Substitutions in a minibinder against a Pseudomonas phosphoesterase

Target sequence: MSVARYSPPSTIRTQRVTLPPYPAPDPRPLMKVGVISDTHGLLRPEAITALEGCEAILHAGDIGSQDIVDQLSAIAPLHIVRGNNDQDAEWAKNIADHLRFDIEGWQTLLVHDIADVPALLDDSVKLVVTGHSHKPLIDWRGDTLYLNPGSAGRRRFKLPVTLALLEMGADSMEPTLVQLVD

Starting binder sequence (91 residues): QFFESLSPAALRQFRRFYRKPLISLFLARAEAAQQLERRQARRRDEYEEEEEEDDEDAAAQYIIAFYEGLIKVLRFYARYMQRLLRRKLQQ

Predicted complex (target, then binder):
């Protein structure tokens, strides 16, 4: 029986119910997922650095070039959709407009524009990833996380230039917005 | 020739070996392109003399093209190994 216990000052270990004298659960390895959008033909060095070590990458559209698809695919397994500015590109003709798939047990919907998300989304979808607005968003709607990583491309107006990192485990998703440039 | 004699496990290991250098080349190219863009934006703001900055832009563009060439070579071999791996796994 593994008995390794974790060193934090035991807040999780302050259980008041009488439990058997079992060791604390091992820490669950978290899957690091990169979430990027609206690159518009520019993949910044800061974005490449931030995405290194990710076990999967999601791109929510307005990619801008085949070169970006190639670079992201080399970093990690890539889930990618077209945005409105990718529709006429020959290199994007086989890229879907929306995807539904599973990551780490979390049913995920990936679509460029949040306006295209069904108004009545079934309860099994736990993660909705969108782009388009260039405005970062972390919004819990019930048990479903709505995540927009913002735009990782050139700065637009006074909007930040960002991507998101998502740490996924069997029991949790923890999103973090990452600012790429000041 | 050499890659065709490799087992599927060895081919997977070679593909992993090329991945880190390829990502490093993506990063180096992106940094060079970013530096070029910053110089061009600064010149527009400062109305500076064009001739020396044009020479530096040409050198930067050559460096970017050099990285693009190396990226193409590594991607060619990575794609070749992927096709070969698929063929061996279908046998």
């Amino acid at each position: 029986m593994s008995v390794a216990r974790y060193s934090p000052p035991s807040t999780i270990r302050t259980q008041r119910v009488t439990l058997p004298p079992y060791p604390a659960p091992d820490p669950r390895p978290l899957m690091k997922v990169g979430v990027i959008s609206d690159t518009h033909g520019l993949l910044r060095p800061e974005a490449i650095t931030a995405l290194e070590g990710c076990e999967a990458i999601l791109h929510a559209g307005d990619i801008g070039s085949q070169d970006i698809v190639d670079q992201l695919s080399a970093i990690a397994p890539l889930h990618i959709v077209r945005g409105n500015n990718d529709q006429d590109a020959e290199w994007a003709k086989n890229i879907a407009d929306h995807l539904r798939f599973d990551i780490e047990g979390w049913q995920t919907l990936l679509v460029h524009d949040i306006a295209d998300v069904p108004a009545l989304l079934d309860d099994s979808v736990k993660l909705v990833v969108t782009g388009h607005s260039h405005k970062p968003l972390i919004d819990w709607r019930g048990d479903t996380l709505y995540l927009n990583p913002g735009s990782a491309g050139r700065r637009r107006f006074k909007l930040p230039v960002t991507l998101a990192l998502l740490e996924m485990g069997a029991d949790s998703m923890e999103p973090t917005l990452v600012q790429l440039v000041d | 020739q050499f890659f065709e004699s490799l087992s599927p496990a060895a081919l997977r290991q070679f593909r992993r070996f090329y991945r880190k250098p390829l990502i490093s080349l993506f990063l180096a190219r992106a940094e060079a392109a970013q530096q070029l863009e910053r110089r061009q934006a600064r010149r527009r703001d400062e109305y500076e003399e064009e001739e020396e900055e044009d020479d530096e832009d040409a050198a930067a563009q050559y460096i970017i093209a050099f990285y693009e060439g190396l990226i193409k070579v590594l991607r060619f071999y990575a794609r070749y190994m992927q096709r070969l791996l698929r063929r061996k796994l279908q046998q």

The site on the phosphoesterase comprised the helical residues Pro45, Glu46, Ile48, Thr49, Asp67, Asp70, Gln71, Ala74 and Ile75, together with Leu43, Arg44, Glu52 and Arg154 in loops. The binder met it mainly through its first helix (interface positions 19 to 37), assisted by Arg75 and Arg79 of the second. All structures and outcomes were computed predictions, and none was tested experimentally.

Each design was made from, and compared with, the reference: the best design so far, initially the starting binder. Substitutions always refer to the binder.

1. Arginine 19 was changed to tryptophan, isoleucine 23 to lysine and arginine 75 to asparagine. On the target, Arg19 had hydrogen-bonded to the backbone of Ala74 and Ile75, Ile23 had touched Glu52, Ala74 and Ile75, and Arg75 had formed a salt bridge with Asp70. The design ranked far worse and could not be placed reliably. Burying a charge at position 23 while removing two polar anchors may have been responsible.

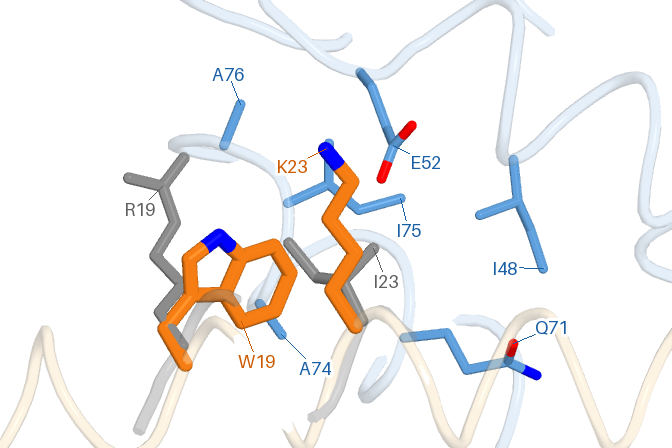
Arginine 19 to tryptophan and isoleucine 23 to lysine, overlaid on the reference pose near target Glu52, Ala74 and Ile75 (old side chains gray, new orange, target blue). Only one of the repeated predictions is pictured each time, with dashes for its possible hydrogen bonds; the discussion ignores those that don't recur across predictions.

2. Isoleucine 23 became phenylalanine, alanine 30 leucine and glutamate 31 isoleucine. Ile23 had lain beside target Ala74 and Ile75, and the other two against target Pro45. Predicted binding was much weaker, with no dependable binding mode. Although hydrophobic, the larger side chains at 23 and 30 may have held the helix off the surface.

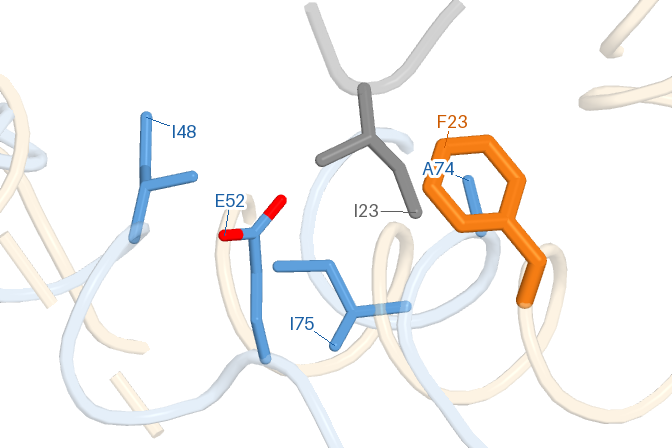
Isoleucine 23 to phenylalanine, overlaid near target Glu52, Ala74 and Ile75.

3. This design changed phenylalanine 26 to methionine, leucine 27 to glutamine and arginine 79 to alanine, residues that had contacted target Gln71, Pro45 and Ile48, and Asp70, respectively. It was far inferior by the score, and its position was uncertain. A polar amide probably suited the hydrocarbon surface of Ile48 poorly, though the lost ring or salt bridge could also have mattered.

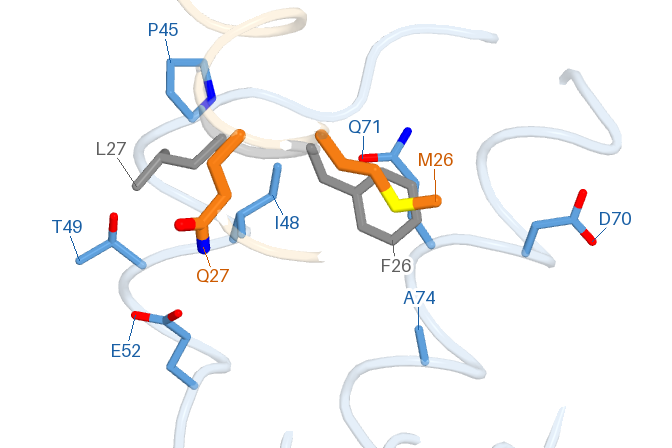
Phenylalanine 26 to methionine and leucine 27 to glutamine, overlaid near target Pro45, Ile48 and Gln71.

4. The substitutions were leucine 27 to phenylalanine, glutamate 31 to aspartate and glutamine 34 to valine. All three original residues had touched target Pro45, and Gln34 had also hydrogen-bonded to target Glu46. The design ranked much lower, without a credible complex. Valine could not make that hydrogen bond, and phenylalanine may have crowded position 27.

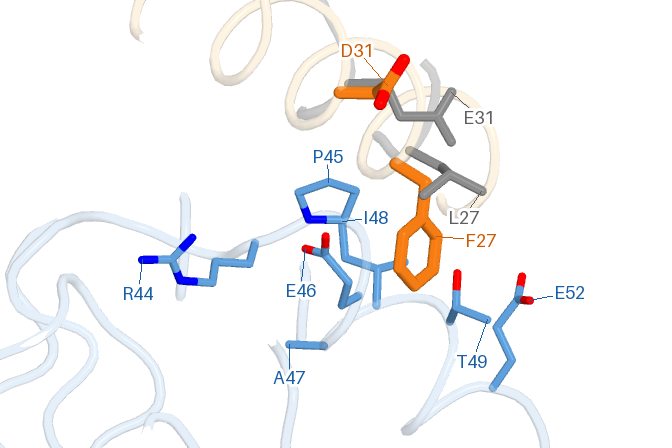
Leucine 27 to phenylalanine and glutamate 31 to aspartate, overlaid near target Pro45 and Ile48.

5. Leucine 27 to phenylalanine was next combined with arginine 29 to proline and glutamate 31 to leucine. Leu27 and Glu31 had flanked target Pro45, while Arg29 had paired with target Asp67. The combination was expected to reduce affinity greatly, and no placement was trustworthy. Proline lacks a backbone amide hydrogen and may have distorted the main binding helix.

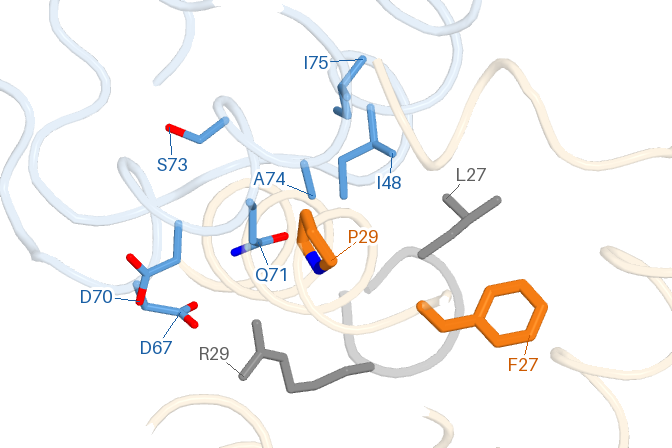
Leucine 27 to phenylalanine and arginine 29 to proline, overlaid near target Ile48 and Asp67.

6. Isoleucine 23 was changed to methionine, alanine 30 to glutamate and arginine 79 to tyrosine. Their target partners had included Ile75, Pro45 and Asp70, respectively. The design ranked far worse and did not dock convincingly. A carboxylate pressed against the nonpolar proline ring, on an already acidic surface, was one plausible cause.

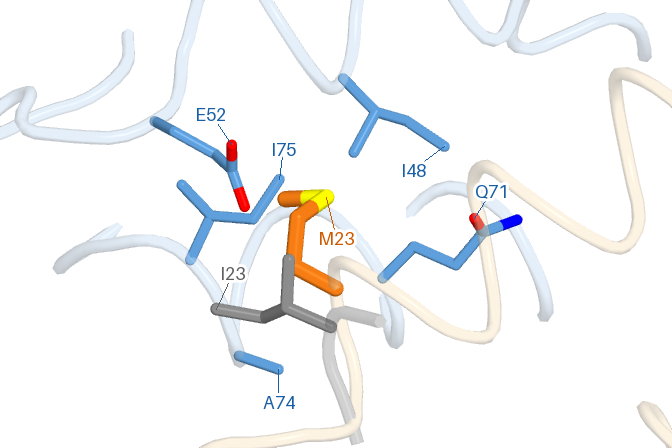
Isoleucine 23 to methionine, overlaid near target Glu52, Ala74 and Ile75.

7. Isoleucine 23 became alanine, glutamine 34 methionine and arginine 79 tyrosine. On the target, these had engaged Glu52, Ala74 and Ile75; Pro45 and Glu46; and Asp70, in that order. The result was greatly inferior by the score. Ala23 reached only target Ala74, Met34 touched target Leu42 and Pro45 without the Glu46 hydrogen bond, and Tyr79 had no lasting partner. New contacts from binder Arg19, Leu22 and Phe26 apparently did not compensate.

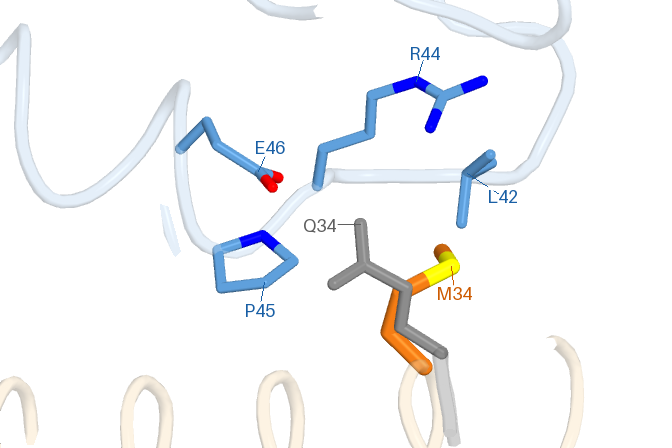
Glutamine 34 to methionine, with target Leu42, Pro45 and Glu46.

8. The design carried arginine 29 to tyrosine, glutamate 31 to histidine and glutamate 37 to aspartate. Arg29 and Glu37 had formed salt bridges with target Asp67 and Arg154, and Glu31 had touched target Pro45. Predicted binding was far weaker, and the arrangement was unresolved. Loss of the positive charge opposite Asp67 may have contributed.

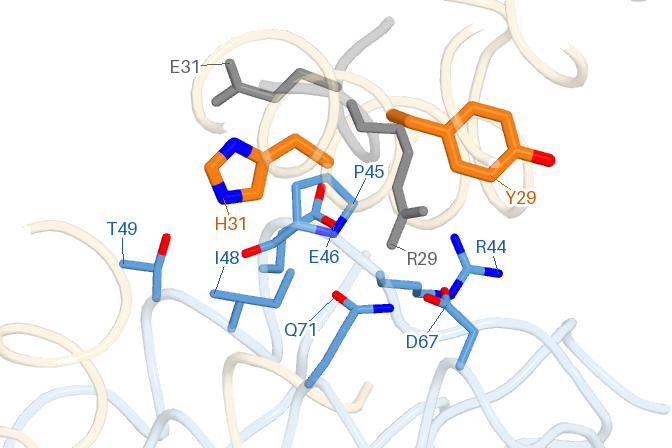
Arginine 29 to tyrosine and glutamate 31 to histidine, overlaid near target Pro45 and Asp67.

9. Phenylalanine 26, which had touched target Gln71, became isoleucine. Leucine 27 and glutamate 31, both against target Pro45, became tyrosine and methionine. The design ranked lower. The new residues kept the old contacts, and Ile26 added target Ile48. However, binder Arg29 lost its salt bridge to target Asp67, which binder Glu68 now approached, suggesting that the charges had become less well matched.

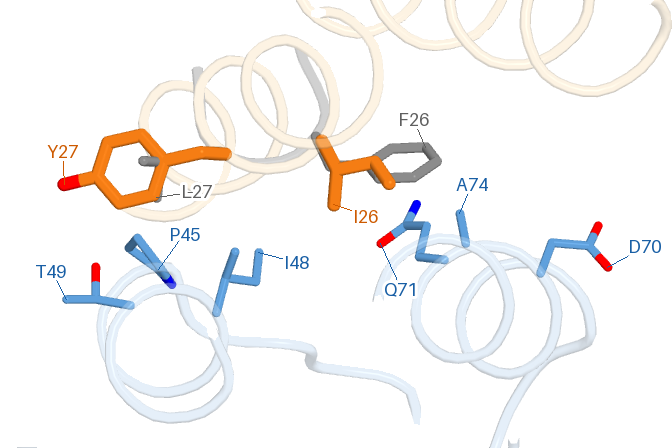
Phenylalanine 26 to isoleucine and leucine 27 to tyrosine, with target Pro45, Ile48 and Gln71.

10. Leucine 27 was changed to valine, glutamate 31 to lysine and alanine 78 to phenylalanine. Leu27 had touched target Pro45 and Ile48, Glu31 only Pro45, and Ala78 nothing consistently. The design ranked better and became the reference, carrying all three substitutions forward. Val27 retained Ile48, Lys31 retained Pro45, and Phe78 reached target Ala74 from the second helix. Binder Phe26 gained target Ile48 and Arg75 gained a salt bridge to Asp67, although Arg75 packed less against Asp70 and Arg19 lost its bond to Ile75. Added nonpolar contact and a charge better suited to the acidic site probably helped, but no substitution was isolated.

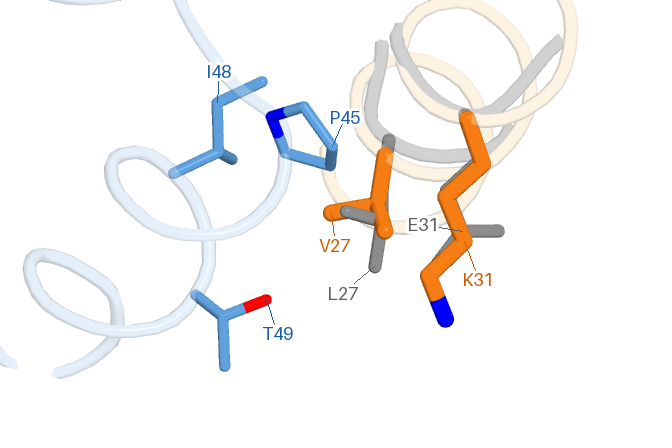
Leucine 27 to valine and glutamate 31 to lysine, with target Pro45, Ile48 and Thr49.

11. Arginine 19 became valine, and glutamine 34 and glutamate 37 both became methionine. The first two had hydrogen-bonded to target Ala74 and Glu46, whereas Glu37 now only grazed target Arg154. These substitutions were expected to reduce affinity sharply, and no reliable complex emerged. The nonpolar replacements presumably left both ends of the contact strip without polar anchors.

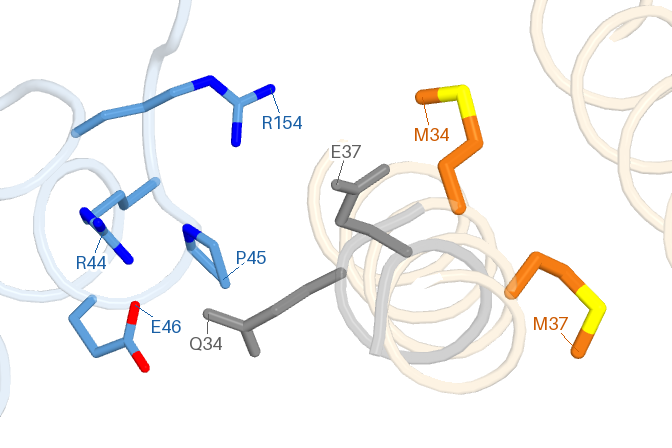
Glutamine 34 and glutamate 37 to methionine, overlaid near target Glu46 and Arg154.

12. The substitutions were proline 21 to threonine, glutamate 37 to aspartate and isoleucine 63 to glutamate. Only Glu37 had reached the target, marginally, at Arg154. The design was superior by the score and became the reference with all three retained. Asp37 formed a salt bridge with Arg154, and binder Arg75 again lay against target Asp70. Thr21 and Glu63 made no persistent target contact. The shorter acid may have been better positioned, and removing proline may have steadied the helix. Asp37 alone could not be credited, and it had not rescued design 8.

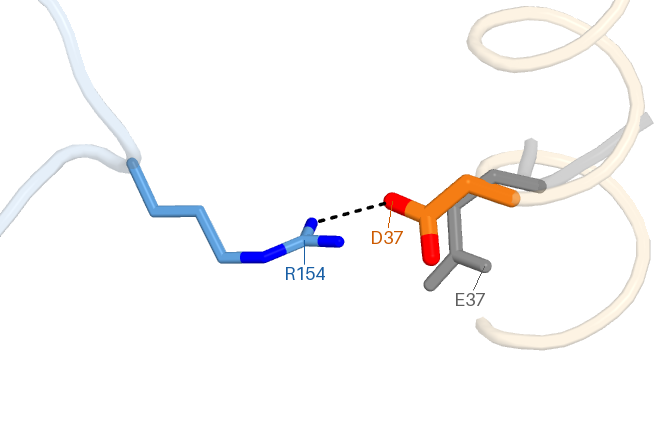
Glutamate 37 to aspartate, with target Arg154.

13. Arginine 19 was changed to methionine, phenylalanine 26 to tyrosine and valine 27 to threonine. On the target, Arg19 had bonded to Ala74, Phe26 had spanned Ile48, Gln71 and Ala74, and Val27 had touched Ile48. The design ranked far lower, with an uncertain binding mode. Despite similar shapes, tyrosine and threonine may have buried unsatisfied hydroxyls, and methionine could not replace the hydrogen bond.

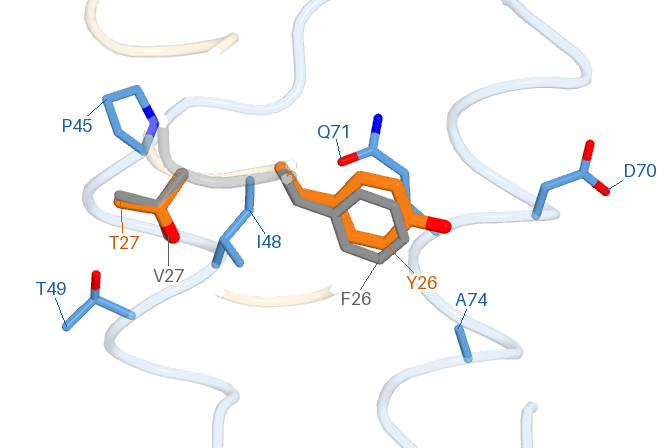
Phenylalanine 26 to tyrosine and valine 27 to threonine, overlaid near target Ile48, Gln71 and Ala74.

14. Alanine 30 and lysine 31, both against target Pro45, became phenylalanine and aspartate, and arginine 79, paired with target Asp70, became tyrosine. Predicted binding was much weaker, and the placement was unreliable. The ring probably overfilled position 30, while the other substitutions made the binder more negative opposite an acidic site.

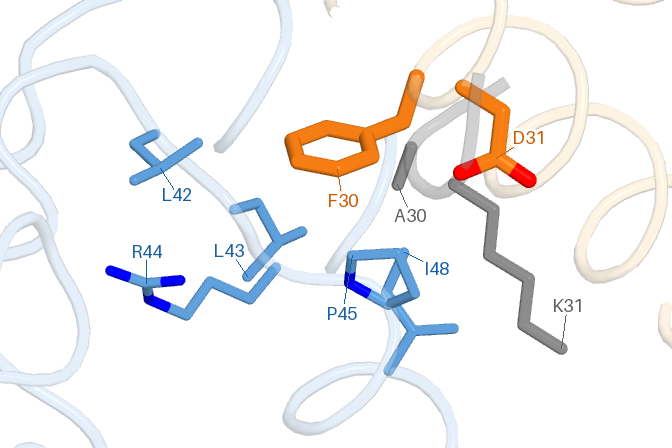
Alanine 30 to phenylalanine and lysine 31 to aspartate, with target Arg44, Pro45 and Ile48.

15. This design changed alanine 32 to valine, loop glutamate 48 to glycine and arginine 79 to histidine. Only Arg79 had held a target partner, Asp70. The ranking was essentially unchanged, and the reference was kept. None of the new residues made a sustained target contact. The Arg79 salt bridge therefore seemed dispensable here, and its loss was unlikely to be the main problem in earlier designs.

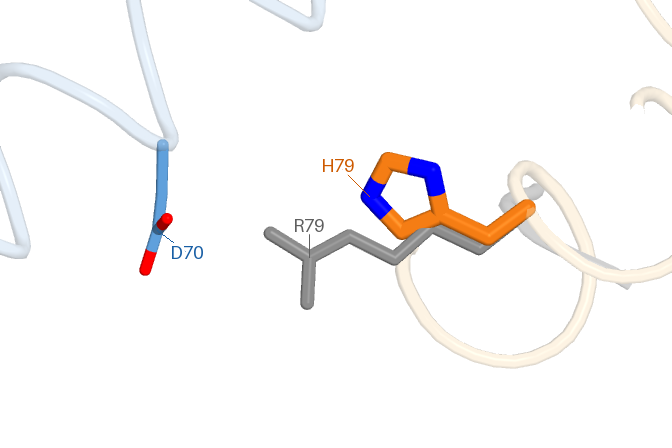
Arginine 79 to histidine, with target Asp70.

16. Isoleucine 23 became threonine, and phenylalanine 26 and arginine 79 both became leucine. Ile23 had touched target Glu52 and Ile75, Phe26 target Ile48, Gln71 and Ala74, and Arg79 target Asp70. The design ranked far worse and lacked a convincing pose. Given design 15, the smaller side chains at 23 and 26 were the likelier cause, since both offered less nonpolar surface.

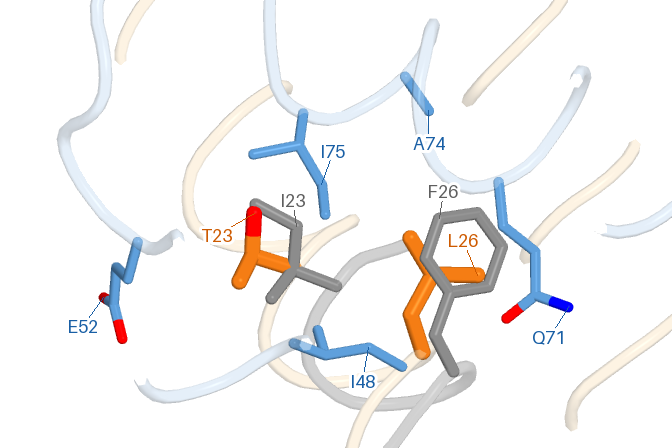
Phenylalanine 26 to leucine and isoleucine 23 to threonine, overlaid near target Ile48, Gln71 and Ile75.

17. Arginine 19 was changed to methionine, alanine 30 to valine and lysine 31 to glutamate. Arg19 had bonded to the backbone of target Ala74, and the others had touched target Pro45. The design was far inferior by the score and could not be positioned with confidence. The lost hydrogen bond, added bulk and reversed charge could each have contributed.

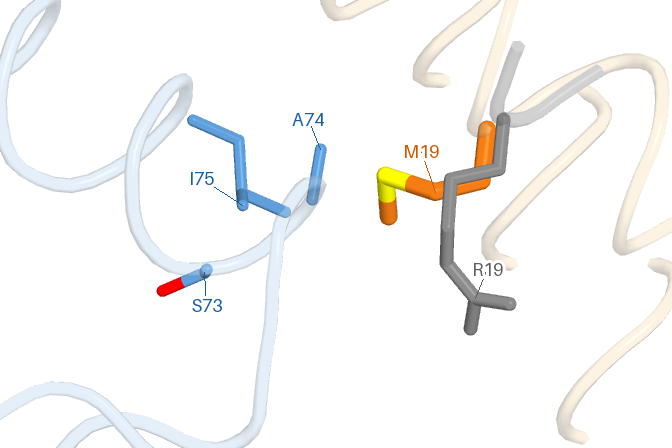
Arginine 19 to methionine, overlaid near target Ser73, Ala74 and Ile75.

The best design overall was design 12, which ranked far better than the start and had a confidently predicted interface. It carried Thr21, Val27, Lys31, Asp37, Glu63 and Phe78.

Final binder sequence: QFFESLSPAALRQFRRFYRKTLISLFVARAKAAQQLDRRQARRRDEYEEEEEEDDEDAAAQYEIAFYEGLIKVLRFYFRYMQRLLRRKLQQ

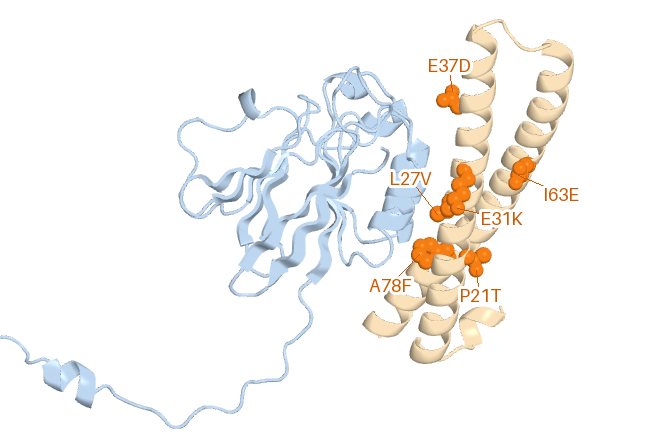
The final complex, with the target pale blue, the binder pale orange and side chains differing from the start as orange spheres.

Because substitutions came in threes, preferences at single positions remained inferences. The predictions favored a closely fitted nonpolar center: binder Ile23 against target Ile75 and Glu52, Phe26 across target Ile48, Gln71 and Ala74, a compact Val27 on target Ile48, a small Ala30 on target Pro45, and Phe78 over target Ala74.

Around this center, they favored polar binder residues matched to target partners: Arg19 to the Ala74 backbone, Gln34 to Glu46, Arg29 to Asp67, Arg75 beside Asp70, Asp37 to Arg154, and Lys31 beside Pro45. Arg79 appeared replaceable, at least by histidine. The designs that ranked lower suggested avoiding polar groups at 23, 26 and 27, anything larger than alanine at 30, acids at 30 or 31, proline within the binding helix, and nonpolar replacements at 19 and 34.